User: The target is a cell wall-associated NlpC family hydrolase from Streptomyces.

Target sequence: MELGDAVPASNRGAAALAAAKSKVGTPYVWGATGPNSFDCSGLTSWAFAQAGYTIPRMSQDQANAGTRIASQSALKPGDLVIFYGDLHHVGFYAGNGQVLHAPKPGANVRYESINNMPYMFGVRI

Starting binder: LSEEYYEERREKYFEILREMLLETWEKYGVKMSDKEKEKTIKDLFKYYTRFYKKYVKKNGDGITFKEYVELMQQ

Predicted structure:
């Protein structure tokens, strides 16, 4: 790294989001971590690994891997977004109220409104 | 249930999960390296055993580990 030993958390997230964007259209498969299929936290962990950073494999553990962002208005593109009271779903905030995620069996990695799932908090890695 | 109960069943639970994941990945043509598959199996094993223990503590042992994983894999 040219400007120091670590990428700032927002730059890590932005780089990870860029990697995840390249996977729009790939299918959801339980337990998959890429490159041709993903589950929700498999996509986020894979994407951060492309940016040179390791986050936990499971969404509940990713929820504790950075600084929590309570308000949706404070989210920046590349932040993780954690959904549902048991924290079982995760995606990337992509800006403009959109989440990029591997949503469920039978679906592909896609953009979706952040309002379609119960928001708990964001996580800035 | 005690940690001894789960430790006695650890190898069985691991093989159940491993077989379920490998079958799924074969069915859908998942292109993960053997190293990535093995790491994922271990990571998910830690996850599912942790949450199965919590489930059983709250709800009793009326469903098996395999049935629990089937419920939660969606």
């Amino acid at each position: 790294m040219e400007l120091g030993d670590a990428v700032p958390a927002s730059n890590r997230g932005a780089a990870a989001l860029a990697a995840a964007k390249s996977k729009v259209g790939t299918p959801y498969v339980w337990g998959a971590t890429g490159p041709n299929s993903f589950d929700c936290s498999g996509l986020t962990s894979w994407a951060f690994a492309q940016a040179g950073y390791t986050i936990p494999r499971m969404s509940q553990d990713q929820a504790n891997a950075g600084t929590r962002i309570a308000s949706q208005s404070a989210l920046k593109p590349g932040d993780l977004v954690i959904f549902y009271g048991d924290l079982h779903h995760v995606g990337f905030y992509a800006g403009n109220g959109q989440v990029l995620h591997a949503p469920k069996p039978g679906a592909n990695v896609r953009y979706e409104s952040i309002n379609n799932m119960p928001y708990m908090f964001g996580v800035r890695i | 249930l005690s940690e001894e109960y789960y430790e006695e069943r650890r190898e069985k639970y691991f093989e159940i999960l491993r077989e379920m994941l490998l079958e799924t990945w074969e069915k859908y043509g998942v292109k993960m390296s053997d190293k990535e598959k093995e790491k994922t199996i271990k990571d998910l094993f830690k996850y599912y055993t942790r949450f199965y223990k919590k489930y059983v503590k709250k709800n009793g042992d009326g469903i098996t580990f395999k049935e629990y994983v089937e419920l939660m894999q969606q």

All structures and binding effects here are inferred by computation, not observed.

How does the binder fare with L21Y+L44E?

Expert: L21 rests on target W30, and L44 on target R57 and M58. This variant comes out far behind the start, our first reference, in the prediction. It has no reliable pose, so contacts cannot explain why. Crowding W30 or burying a charge could be responsible.

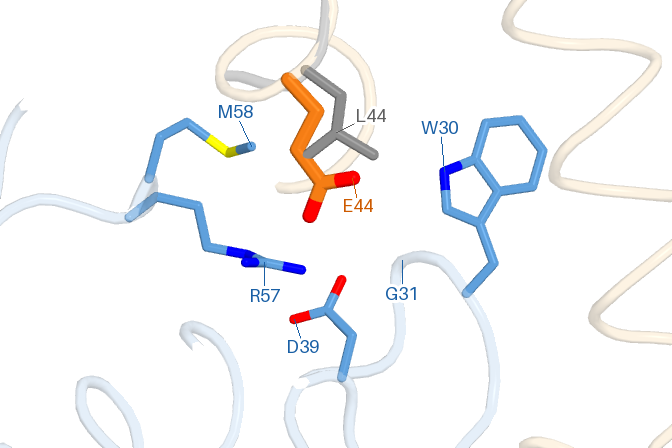
L44E overlaid on the reference pose near target W30, R57 and M58, with the old side chain gray, the new one orange and target residues blue. In every panel, a dashed line is a polar contact in that particular model; the description keeps to bonds found in a majority of the models.

User: What about Q74Y?

Expert: Q74, the binder's terminal residue, only grazes target Y28. The mutation is predicted to boost binding, so this variant becomes the reference. Y74 lies against target H88, suggesting that the ring adds useful packing surface.

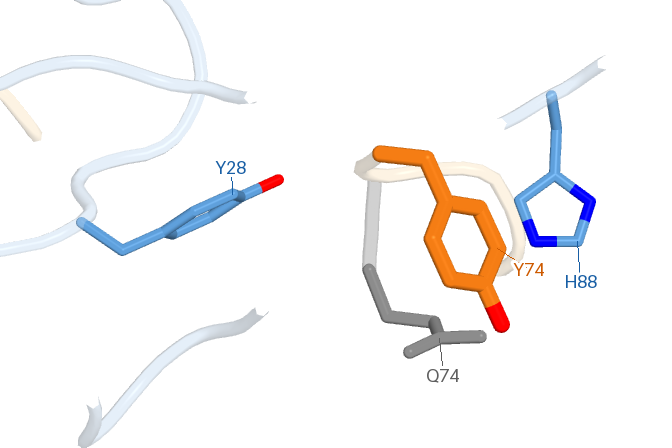
Q74Y beside target Y28 and H88, with the old binder overlaid on the new pose.

User: And V30I+R50K?

Expert: Loop residue V30 touches target V29, while R50 in helix 2 forms a salt bridge with target D61. The pair is far inferior by the score. No dependable pose emerges to show whether the bulkier isoleucine, the shorter lysine or both are responsible.

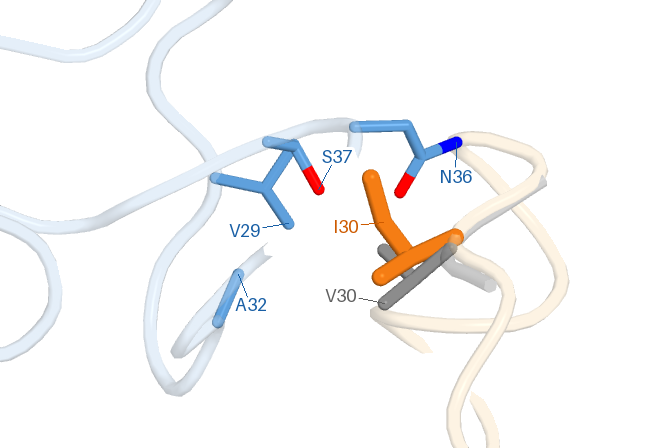
V30I overlaid on the reference pose near target V29, A32 and N36.

User: What does K35E+Y47E+T49M+V69M do?

Expert: Y47 contacts target M58 and V69 contacts target W30, while K35 and T49 have no lasting partner. These mutations are predicted to diminish binding sharply. The binder's placement is uncertain, though trading a ring for a carboxylate near target D61 is a plausible cost.

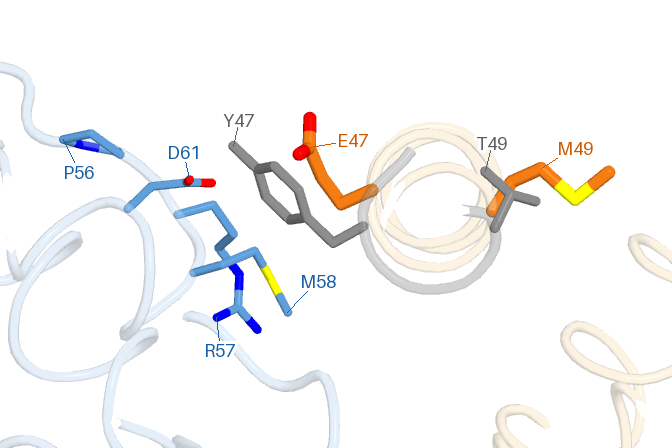
Y47E+T49M with target P56, R57, M58 and D61.

User: How about T24V+Y28D+Y47D+G62N?

Expert: Binder T24, Y28 and Y47 touch target W30, V29 and M58, respectively, and G62 has no regular contact. The variant falls far behind in the prediction. V24 keeps its contact and N62 gains none, but D28 leaves target V29, and D47, still on target M58, sits near the negative target D61.

The pose shifts. Binder T40, Y48 and F51 gain target G31, M58 and D61, respectively, while W25 loses target G31 and the backbone of loop residues G29 and K31 stops hydrogen bonding to target N36. Repulsion and lost aromatic packing may both contribute.

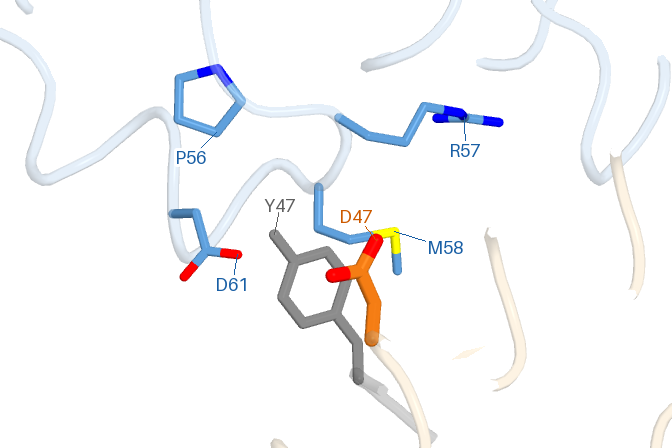
Y47D near target R57, M58 and D61.

User: What happens with M32Y?

Expert: M32, in the loop after helix 1, sits against target A32 and T33. Tyrosine is inferior by the score. It still touches A32 and hydrogen bonds to the backbone of target T33 and G34, but binder G29 and K31 release target N36. Fitting the rigid ring probably costs the loop more than the new bonds return.

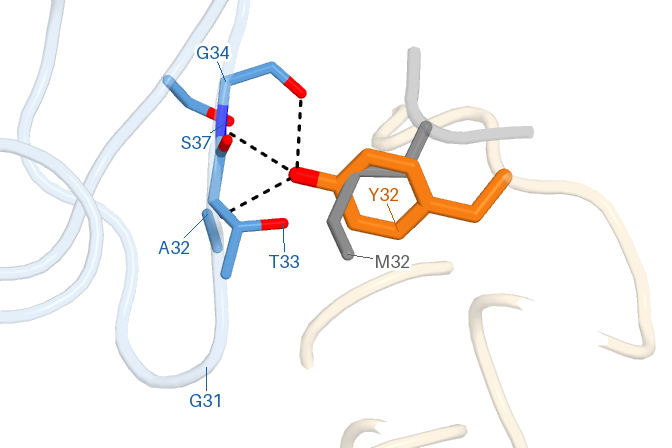
M32Y beside target A32, T33 and G34.

User: And W25Y+Y47F?

Expert: W25 in helix 1 lies on target G31, and Y47 in helix 2 on target M58. This pair comes out ahead in the prediction and is the new reference. Y25 keeps the packing and adds a hydrogen bond to the G31 backbone, while F47 touches target M58 and Q60. The new bond could help, as could shedding a hydroxyl that is costly to remove from water.

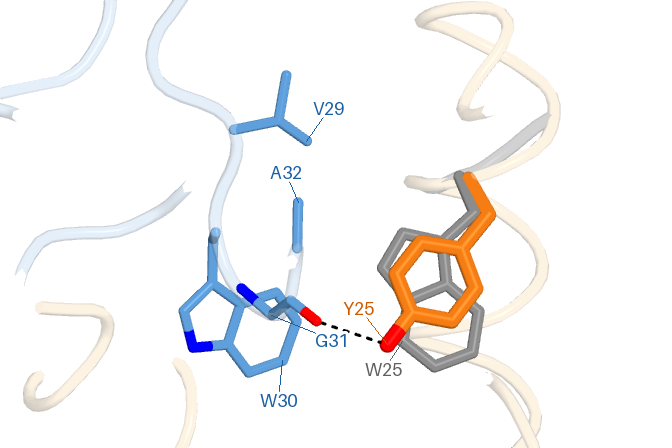
W25Y near target W30, G31 and A32.

User: What about Y25W+L44K+F47Y+Y74N?

Expert: Y25 and F47 have the contacts just described, and L44 touches target R57 and M58. In this reference, Y74 lies on target H88 and hydrogen bonds to target D86 and, through its backbone, target Y28. The set is predicted to diminish binding greatly.

W25 and Y47 preserve their contacts, with Y47 adding a hydrogen bond to target Q60. N74 keeps the backbone bond but trades the rest for a bond to the H88 backbone. K44 forms a salt bridge with target D39 yet approaches the positive R57, and the loop's bonds to target N36 disappear. Charge at position 44 is a likely contributor, though it is not isolated.

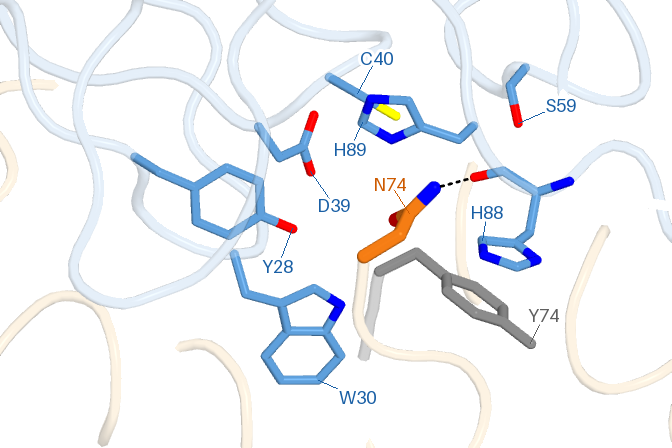
Y74N with target Y28, H88 and H89.

User: How does L44M+F45S+L71M+Y74Q compare?

Expert: L44 meets target R57 and M58, Y74 meets target Y28, D86 and H88, and F45 and L71 have no stable target partner. The variant is superior by the score, and all its mutations enter the reference.

M44 retains the leucine's contacts and also reaches target W30 and G31, while binder Y48 gains target M58. S45, M71 and Q74 make no lasting contact. Flexible methionine may fill this space well enough to offset losing Y74, but the credit belongs to the set.

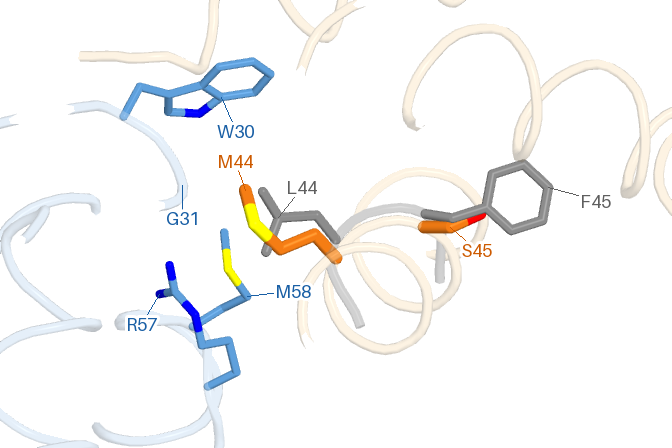
L44M+F45S with target W30, G31, R57 and M58.

User: What of Y25Q+Y48I+R50N+Q73E?

Expert: Y25 bonds to target G31, and R50 pairs with target D61. Y48 and Q73 touch target W30, with Y48 also hydrogen bonding to it and touching target M58. In the prediction, this variant lands far behind. It lacks a trustworthy pose, so the cause is unresolved, although it removes aromatic rings and a bridging charge together.

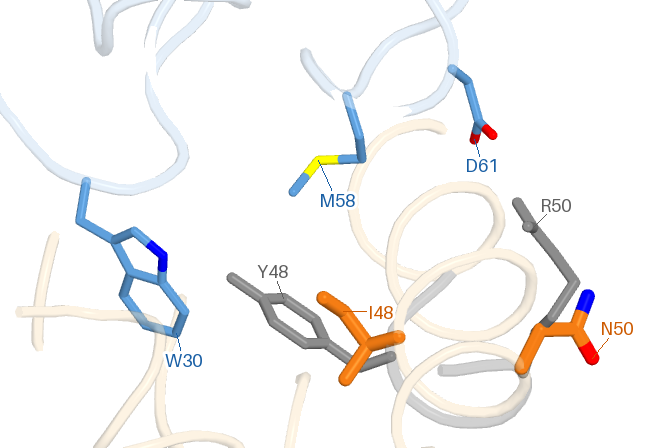
Y48I+R50N overlaid on the reference pose near target W30, M58 and D61.

User: And L21F+Y25L+K31Q+Q73I?

Expert: L21 and Q73 contact target W30, Y25 target G31, and K31 target N36. By the score, the result is greatly inferior. F21 and I73 still meet W30, F21 also reaches G31, and binder D43 gains target M58. However, L25 and Q31 disengage, G29 loses target N36, and M32 loses target A32 and T33. Reshaping helix 1 may pull the adjoining loop away.

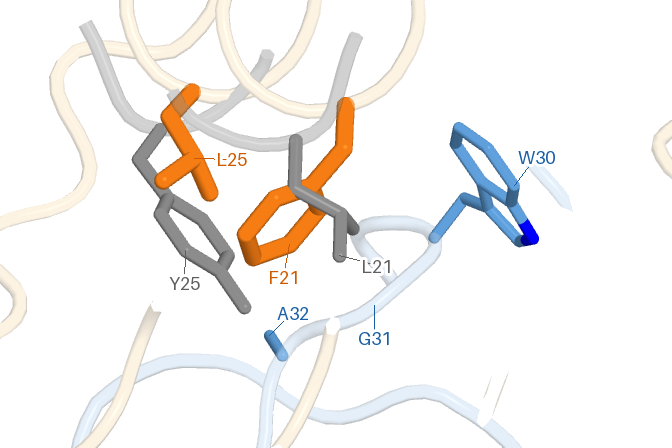
L21F+Y25L beside target W30, G31 and A32.

User: What does T24A+F47Y+R50K+Q74N do?

Expert: T24 touches target W30, F47 covers target M58 and Q60, R50 pairs with target D61, and Q74 has no consistent partner. The combination is predicted to diminish binding. A24 hardly reaches W30, whereas Y47 adds a hydrogen bond to Q60, K50 keeps the salt bridge and N74 stays free. Reduced packing on W30 or the restored hydroxyl may explain the loss.

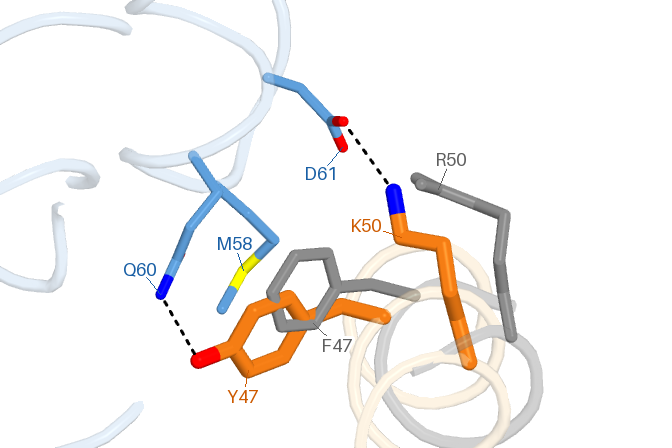
F47Y+R50K with target M58, Q60 and D61.

User: How about M20F+M32Y+F51A+Q73D?

Expert: M20 and Q73 lie against target W30, M32 against target A32 and T33, and F51 against target Q60. This variant comes out far behind in the prediction. F20 holds W30, but D73 only brushes it and A51 loses Q60. Y32 again bonds to the target backbone as the loop lets go of target N36. Thinner packing probably compounds the cost seen with M32Y alone.

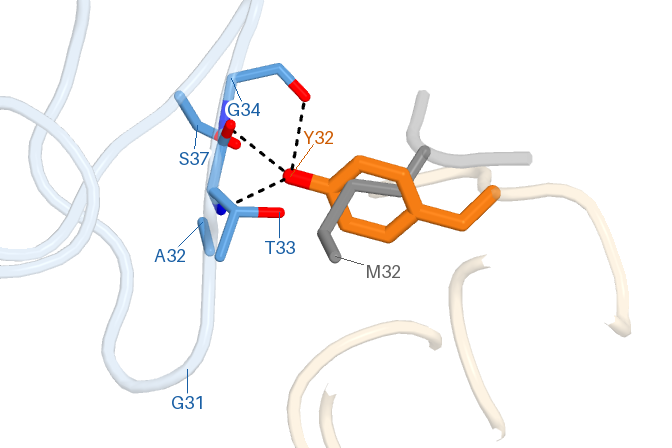
M32Y near target A32, T33 and G34.

User: And Y48I+Q74S?

Expert: Y48 hydrogen bonds to target W30 and nestles against it and target M58, while Q74 has no steady partner. The pair is inferior by the score. I48 scarcely touches W30, S74 stays free, and binder M20 and M44 lose target W30 and R57, respectively. Losing the tyrosine's reach and hydroxyl seems the likelier cause.

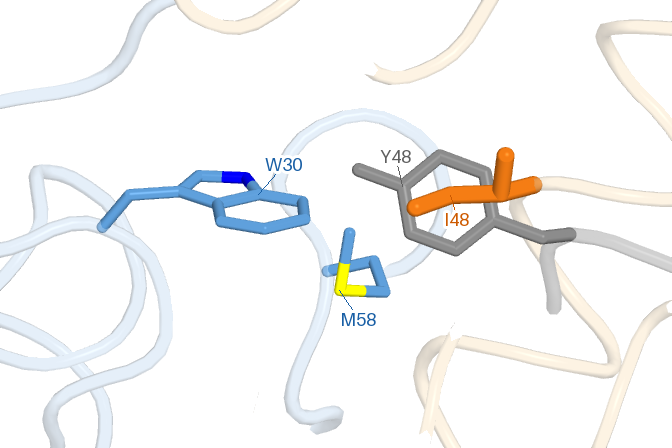
Y48I beside target W30 and M58.

User: What happens with E23N+K31E+T40K+V69I?

Expert: K31 holds target N36, V69 touches target W30, T40 skims target G31, T33 and R57, and E23 has no persistent contact. These mutations are predicted to diminish binding severely. With no reliable pose, a lysine crowding the positive R57 is only one possible explanation.

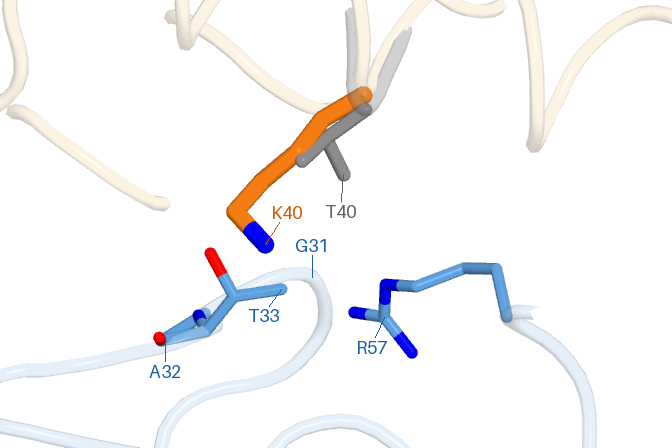
T40K overlaid on the reference pose near target G31, T33 and R57.

User: What about F47Q?

Expert: F47 rests on target M58 and Q60. Glutamine comes out behind in the prediction. It still touches M58 and hydrogen bonds to that residue's backbone and to target D61, but no longer packs against Q60. These polar bonds apparently cannot replace the ring's nonpolar surface.

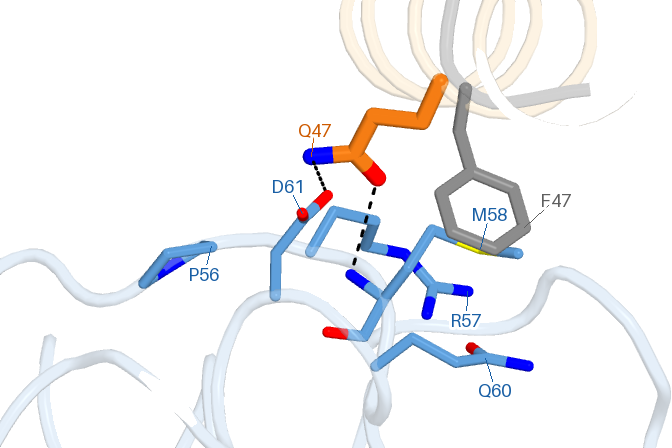
F47Q with target M58, Q60 and D61.

User: And Y25W?

Expert: Y25 lies on target G31 and hydrogen bonds to its backbone. The variant is about level by the score, so the reference keeps Y25. Tryptophan makes the same contacts, suggesting that either ring serves. It also hints that Y47F drove the gain from W25Y+Y47F, though the surrounding sequence now differs.

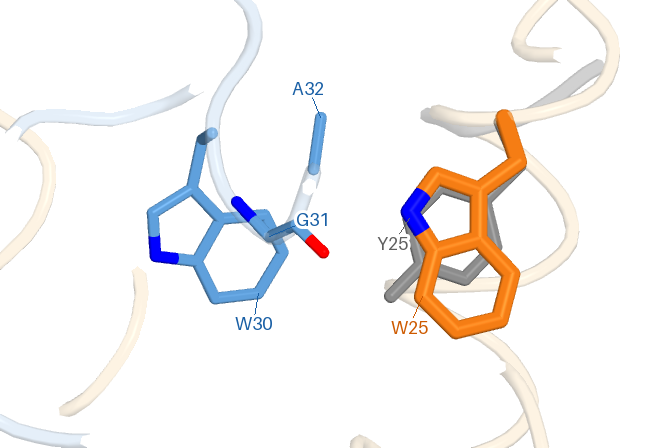
Y25W beside target W30, G31 and A32.

User: How does F14Y fare?

Expert: F14, in helix 1, has no sustained target contact. The mutation is predicted to leave binding essentially unchanged, and the reference stands. Y14 does not engage the target either, which probably explains why its hydroxyl matters little.

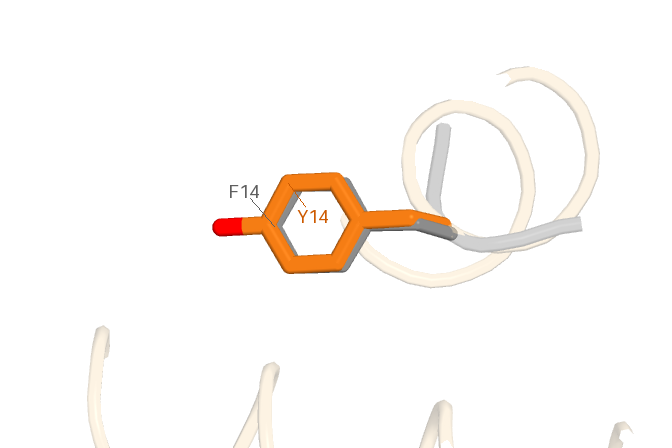
F14Y, with no target residue close enough to draw.

User: Which design is best overall?

Expert: The current reference, which comes out far ahead of the start in the prediction and has a confidently modelled interface. It carries W25Y+L44M+F45S+Y47F+L71M, with position 74 back to glutamine.

Its sequence: LSEEYYEERREKYFEILREMLLETYEKYGVKMSDKEKEKTIKDMSKFYTRFYKKYVKKNGDGITFKEYVEMMQQ

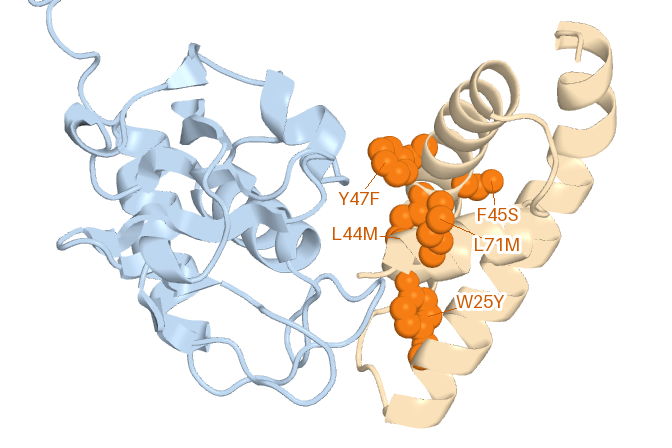
The whole final complex, with the target pale blue, the binder pale orange and side chains that differ from the start as orange spheres.

User: What does this target want from a binder?

Expert: The predictions favor a largely nonpolar pocket around target W30, built from binder L17, M20, L21, T24, M44, Y48, V69 and Q73. Position 44 appears to suit a flexible hydrophobic chain, and position 48 a tyrosine that both packs and hydrogen bonds.

Beside that pocket, they favor tyrosine or tryptophan at 25 against target G31, phenylalanine at 47 against target M58 and Q60, and a positive residue at 50 facing target D61. Binder Y28 and V30 cover target V29, and F51 adds packing on target Q60. The loop does best with methionine at 32 and the G29 and K31 backbone bonded to target N36.

They disfavor charges at 44 or 47, smaller side chains around target W30, and new hydrogen bonds that come at the expense of packing or the loop's hold. The evidence is most direct at 25, 32 and 47, since the other preferences rest on combined mutations.